# A nanobody against single-stranded DNA-binding protein from Faecalibacillus intestinalis

Target sequence: MLNKAFFLGRLTKDPELTKTEKGASRTRFNIAVQKDYVQDGESVDYIPIVCWNRLAESVNLYCYKGRMVQVEAHIQTRSYNDSQGQRKFVMDIIADKVTFLGSGKKDDSSMEENTTNLDVNENSYEIKEDDINF

Starting nanobody, numbered sequentially like the target: DVQLQESGGGSVQAGGSLTLSCTASGLDPDNHVMGWYRQAPGKERELIATILDEDYPSYKDSVQGRFIITRDNTGDNTKSTVTLQMNRLKPEDTAVYYCNTRDLWYGEETWGQGTRVTVSS

All structures and binding effects described here come from computation, not experiment.

## Tyr56Phe

Tyr56Phe leaves predicted binding essentially unchanged, so the starting design remains the template, the best design so far. In the nanobody's CDR2, Tyr56 lies against target Arg10, Ala32, Val44 and Tyr46. Phenylalanine keeps the ring without its hydroxyl, but this candidate cannot be placed reliably, so its contacts are unknown.

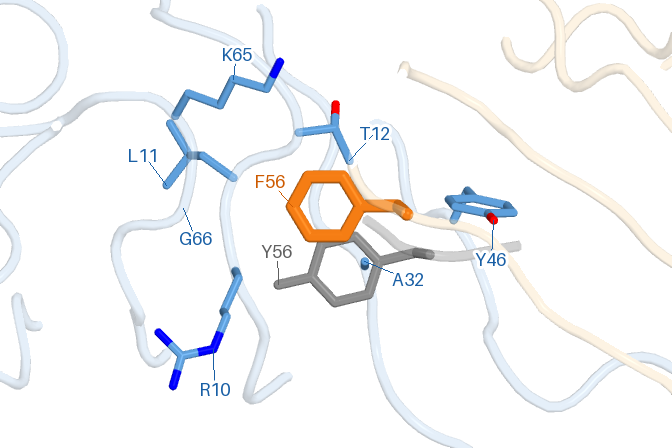
Tyr56Phe near target Arg10, Ala32 and Tyr46, with the old side chain gray, the new one orange and target residues blue. Throughout, dashed lines are the polar contacts of just the one model drawn; the description keeps to bonds found in a majority of the models.

## Val33Met + Glu108Val

With Val33Met + Glu108Val, predicted affinity falls, and the pair is dropped. Val33 in CDR1 rests on target Tyr46, while Glu108 in CDR3 only grazes target Tyr80 and Asp82. Methionine may be too long for valine's space, but no dependable pose is available to check.

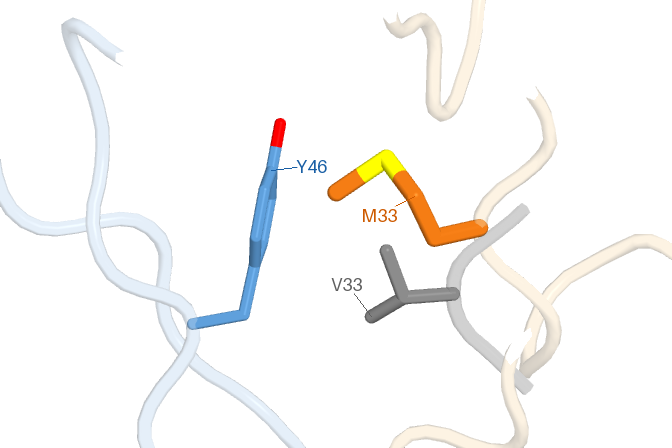
Val33Met beside target Tyr46.

## Asp53Glu + Tyr59His

Predicted binding stays about level with Asp53Glu + Tyr59His, and the template is retained. The longer Glu53 still touches target Thr12 but loses aspartate's salt bridge to target Lys65. Position 59, also in CDR2, remains peripheral. The lost bridge appears dispensable here, unless something offsets it.

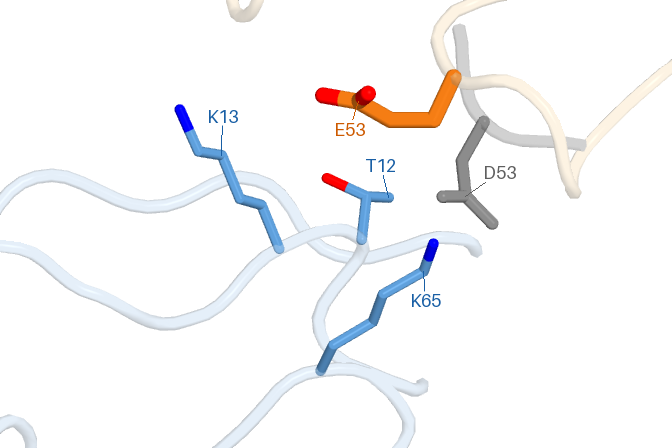
Asp53Glu with target Thr12, Lys13 and Lys65.

## Pro29Val + Asp30Gly

The Pro29Val + Asp30Gly candidate is expected to be a stronger binder and becomes the template. Position 29 makes no lasting contact either way. Gly30 gives up a salt bridge to target Lys13 and a backbone hydrogen bond to target Asn30, which the nanobody's Leu104 now touches. The contacts do not explain the gain, though removing proline and adding glycine could let CDR1 settle differently.

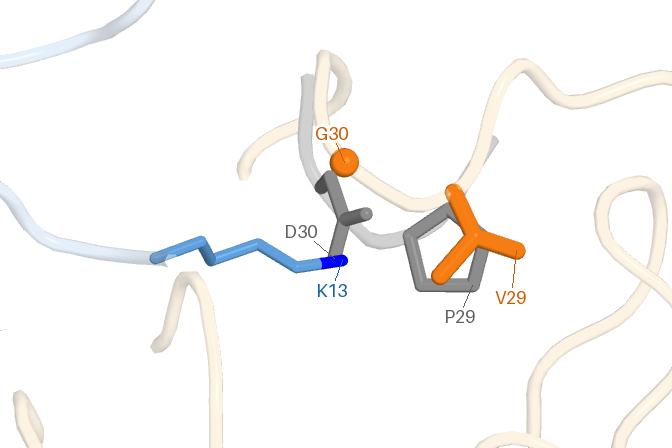
Pro29Val and Asp30Gly near target Lys13.

## Thr50His + Tyr56Phe

Predicted affinity rises with Thr50His + Tyr56Phe, and both carry forward. Thr50 in CDR2 contacts only target Glu42; histidine also reaches target Tyr46 and hydrogen-bonds to the backbone of target Val44. Phe56 adds target Arg10 and Thr12 to the existing contact with Ala32. This broader coverage may outweigh the loss of nanobody Arg102's salt bridge to Glu42.

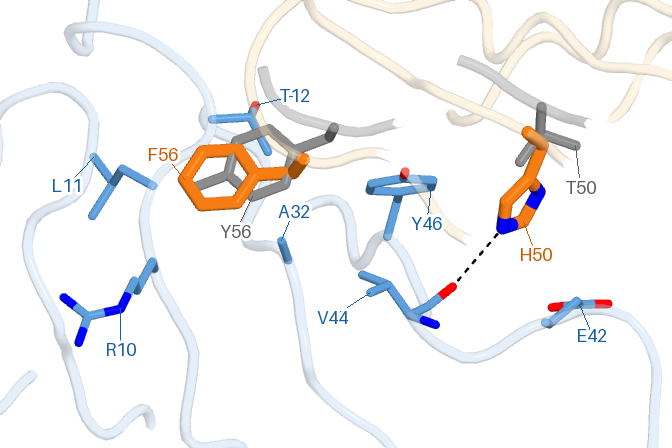
Thr50His and Tyr56Phe among target Arg10, Thr12, Ala32, Glu42, Val44 and Tyr46.

## His50Thr + Ser58Asp

His50Thr + Ser58Asp improves predicted binding and gives the next template. Restoring threonine removes histidine's contacts. Ser58 in CDR2 hydrogen-bonds to the target backbone at Ser43 and Val44, whereas aspartate engages both the backbone and side chain of Ser43. The nanobody's Phe56 gains target Tyr46, and its framework Asp61 reaches target Asp40. A carboxylate is a good hydrogen-bond acceptor, which may suit this loop, but the pairing obscures each mutation's share.

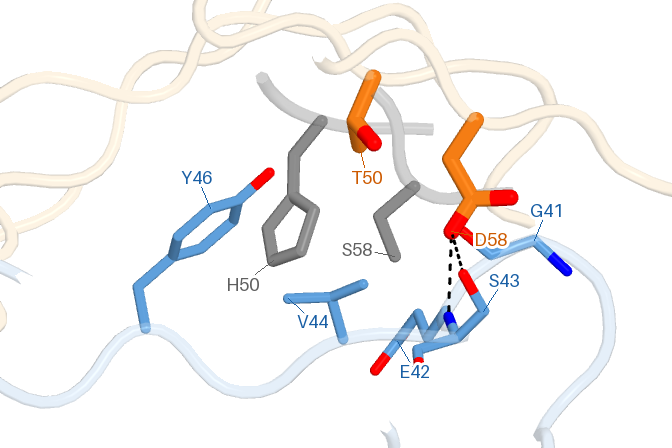
His50Thr and Ser58Asp along target Gly41 to Val44 and Tyr46.

## Asp58Ser + Trp105Phe

Predicted affinity falls sharply with Asp58Ser + Trp105Phe, and neither is kept. Serine still hydrogen-bonds to target Ser43. In CDR3, Trp105 covers target Arg28, Pro48, Ile49 and Val50, and the smaller phenylalanine misses Ile49. The nanobody's Asp53 also loses its bridge to target Lys65. Poorer coverage of a largely hydrophobic patch may contribute.

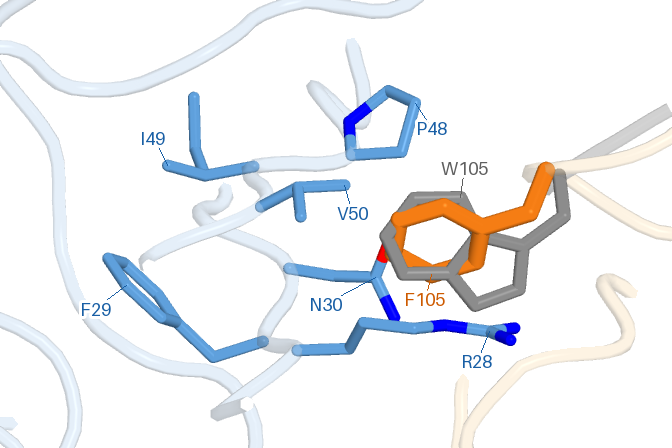
Trp105Phe against target Arg28, Pro48, Ile49 and Val50.

## Leu52Phe + Asp58Thr

Leu52Phe + Asp58Thr is expected to make a much weaker binder and is set aside. Leu52 in CDR2 sits against target Thr12 and Tyr46, while Asp58 holds target Ser43. One mutation adds bulk and the other removes a carboxylate, but the binding geometry is too uncertain to separate their effects.

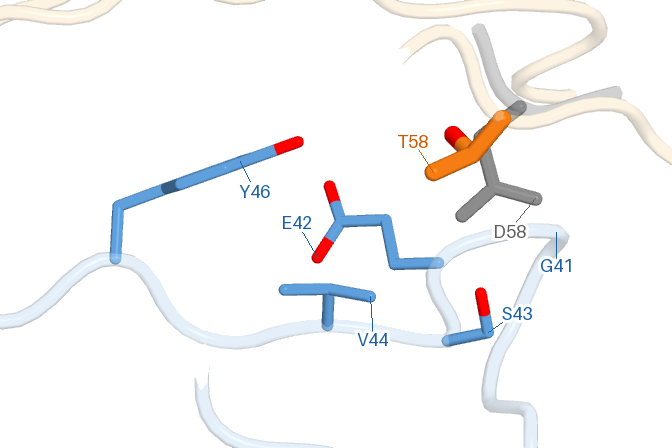
Asp58Thr near target Gly41, Glu42 and Ser43.

## Asp55Glu + Trp105Phe

For Asp55Glu + Trp105Phe, predicted binding is greatly reduced, so the template stands. Asp55 in CDR2 forms a salt bridge with target Lys65; glutamate keeps the charge on a longer arm. No reliable pose emerges. Both candidates containing Phe105 fare badly, suggesting a preference for tryptophan without isolating it.

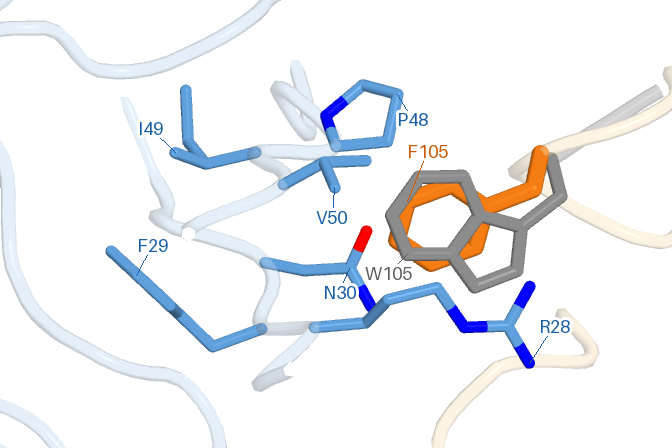
Trp105Phe beside target Arg28, Phe29 and Pro48 to Val50.

## Asp55Glu + Tyr106Ile

Asp55Glu + Tyr106Ile brings a steep fall in predicted affinity and is discarded. Glu55 preserves the bridge to target Lys65, and Ile106 in CDR3 still touches target Tyr80, though without an aromatic ring. Meanwhile, nanobody Phe56 loses target Ala32 and Tyr46. Similar local contacts can apparently accompany poorer packing elsewhere.

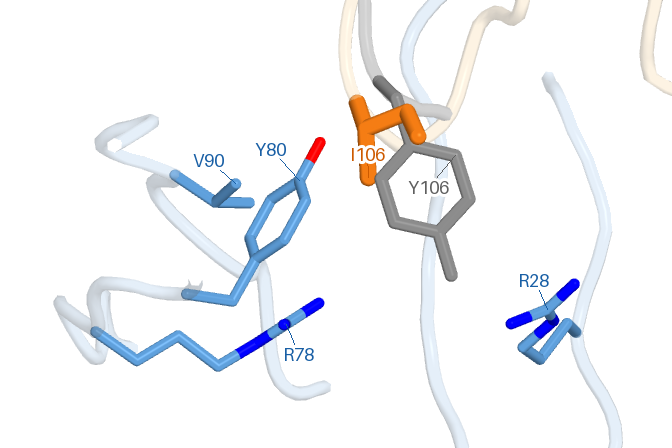
Tyr106Ile near target Arg28, Arg78 and Tyr80.

## Pro57Ile

The Pro57Ile candidate is expected to bind more strongly and becomes the template. Neither residue contacts the target consistently, but neighboring Asp58 now packs against target Glu42 and Ser43. Nanobody Thr50 also gains Glu42 as framework Leu47 loses it. The effect is probably indirect: removing proline's backbone constraint may let CDR2 fit the target loop better.

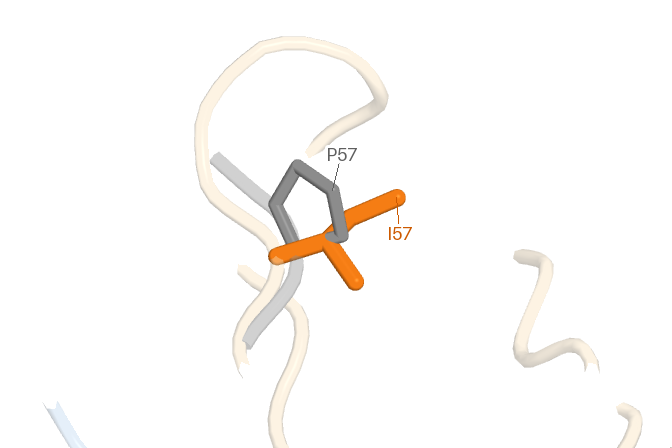
Pro57Ile, with no target residue near enough to draw.

## Asp28Asn + Asp53Thr

With Asp28Asn + Asp53Thr, predicted binding is reduced, and the template holds. Position 28 in CDR1 only brushes target Lys13 in either form. Thr53 cannot form the salt bridge to target Lys65, and nanobody Asp55 loses its packing there too. Since Glu53 was tolerated without the bridge, negative charge may matter more than that particular contact, although Asn28 could also contribute.

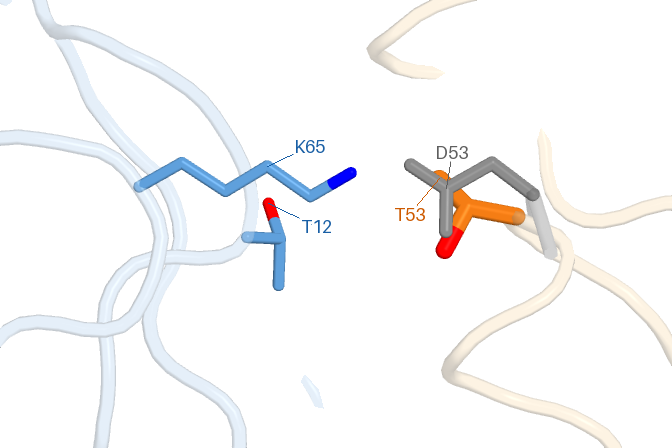
Asp53Thr with target Thr12 and Lys65.

## Leu52Ser + Arg102His

Leu52Ser + Arg102His lowers predicted affinity greatly and is not adopted. Serine shrinks the hydrophobic side chain that meets target Thr12. Histidine, shorter and mostly neutral, is a poor substitute for the CDR3 arginine paired with target Glu42. Either could matter, as the candidate has no trustworthy pose.

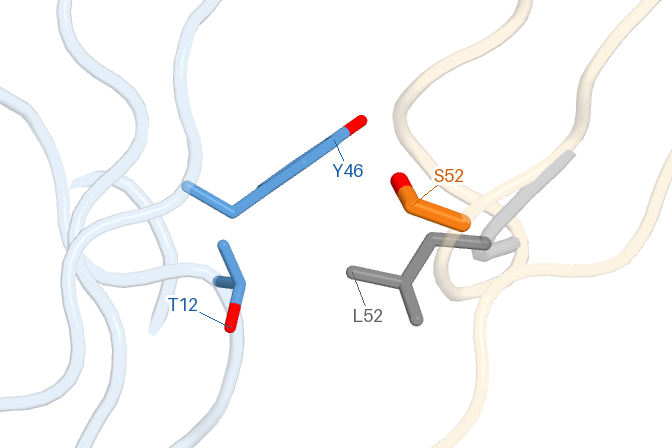
Leu52Ser, overlaid on the template's pose, near target Thr12 and Tyr46.

## Leu52Tyr + Asp58Ser

A weaker binder is expected from Leu52Tyr + Asp58Ser, so both are left behind. Tyr52 adds target Tyr46 to leucine's contact with Thr12, and Ser58 reproduces aspartate's contacts with target Glu42 and Ser43. The contacts therefore offer no explanation for the decline.

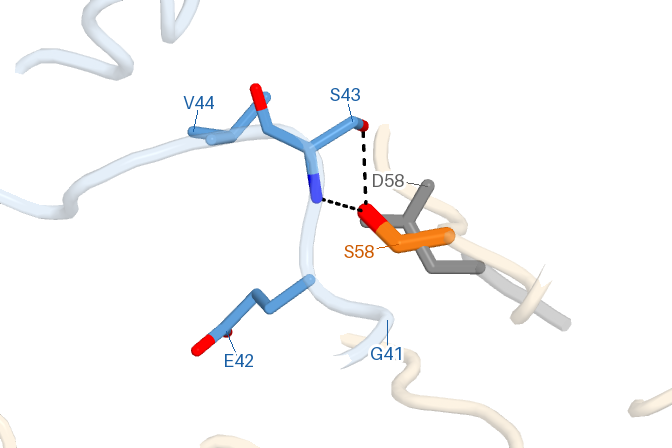
Asp58Ser beside target Gly41 to Val44.

## Asp58Asn

Predicted affinity falls with Asp58Asn, and aspartate stays. Asparagine keeps the hydrogen bonds to target Ser43 and adds one to the backbone of target Gly41, though it packs less against Ser43. Because the two side chains are similar in size, this single mutation suggests that the carboxylate itself matters, perhaps as a stronger acceptor.

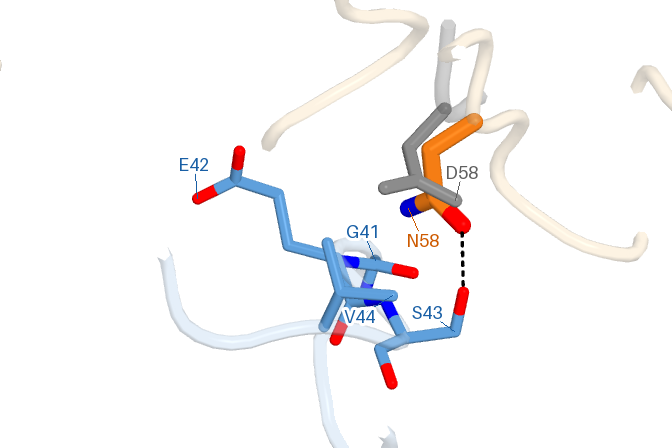
Asp58Asn with target Gly41, Glu42 and Ser43.

## Thr50Lys

Thr50Lys reduces predicted binding and is not carried forward. Threonine packs against target Glu42, whereas lysine only skims it and forms no salt bridge despite the opposite charge. Nanobody Arg102 loses its own bridge to Glu42, as it did with His50. Larger residues here may interfere with that pairing.

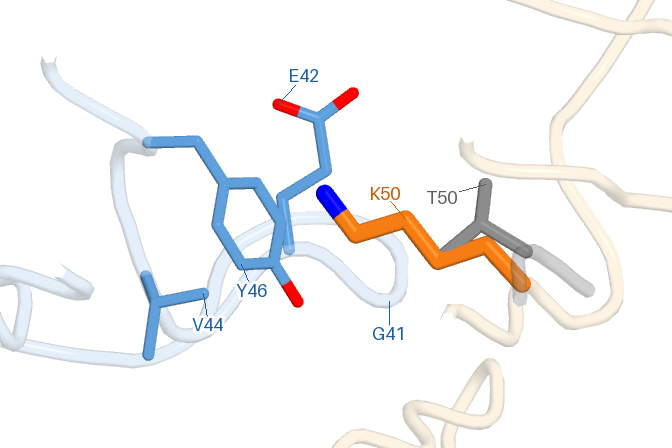
Thr50Lys near target Glu42, Val44 and Tyr46.

## Arg102Gln + Leu104Gly

The Arg102Gln + Leu104Gly candidate is expected to be a far weaker binder, leaving the template in place. Glutamine removes the charge facing target Glu42, and glycine removes the side chain lying on target Asn30 and Tyr46. Both CDR3 losses are plausible causes, but the complex cannot be modelled with confidence.

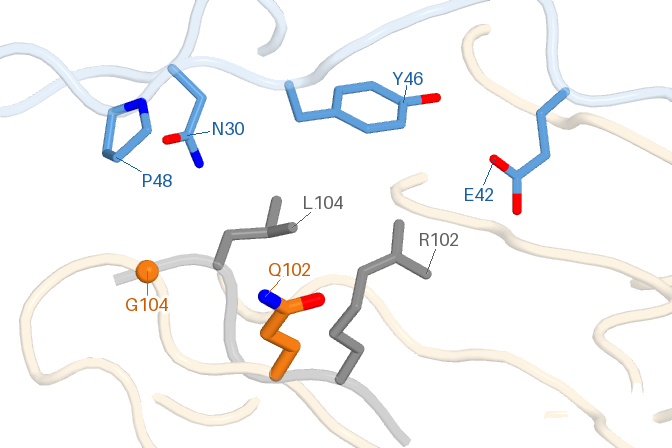
Arg102Gln and Leu104Gly with target Asn30, Glu42, Tyr46 and Pro48.

## The resulting design

The best design overall carries Pro29Val + Asp30Gly + Tyr56Phe + Pro57Ile + Ser58Asp, with position 50 back at threonine. Its predicted binding is much improved over the start, and confidence in the modelled interface is moderate.

Final sequence: DVQLQESGGGSVQAGGSLTLSCTASGLDVGNHVMGWYRQAPGKERELIATILDEDFIDYKDSVQGRFIITRDNTGDNTKSTVTLQMNRLKPEDTAVYYCNTRDLWYGEETWGQGTRVTVSS

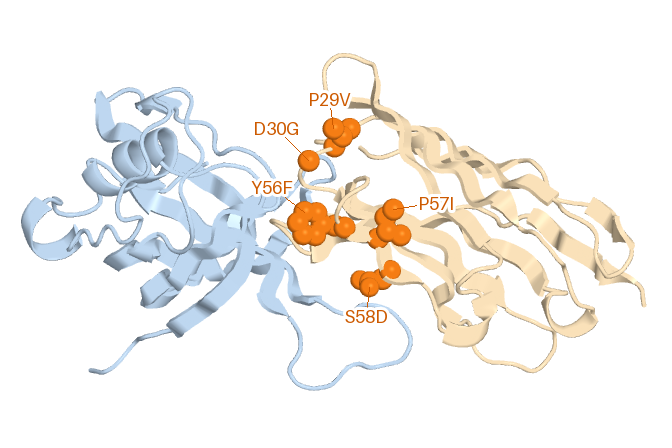
The final complex, with the target pale blue, the nanobody pale orange and side chains that differ from the start as orange spheres.

## What this target wants from a binder

The predictions favor hydrophobic and aromatic side chains across the target's strands. Nanobody Val33, Phe56 and Leu104 surround target Tyr46, Leu52 meets target Thr12, and the large ring of Trp105 covers target Arg28, Phe29 and Pro48 to Val50.

At the target's loops, they favor well-placed polar groups: nanobody Asp58 accepting hydrogen bonds from Ser43, Asp53 and Asp55 facing Lys65, Arg102 pairing with Glu42, and Lys60 with Asp40. Compact threonine suits nanobody position 50. Isoleucine is preferred to proline at 57, and Val29 with Gly30 is favored even without a salt bridge to target Lys13.

Single mutations give the clearest predicted warnings: avoid lysine at 50 and neutral asparagine at 58. Paired mutations also argue, less directly, against shrinking Leu104 or Trp105, replacing Leu52, Arg102 or Tyr106, lengthening Val33 or Asp55, and neutralizing Asp53.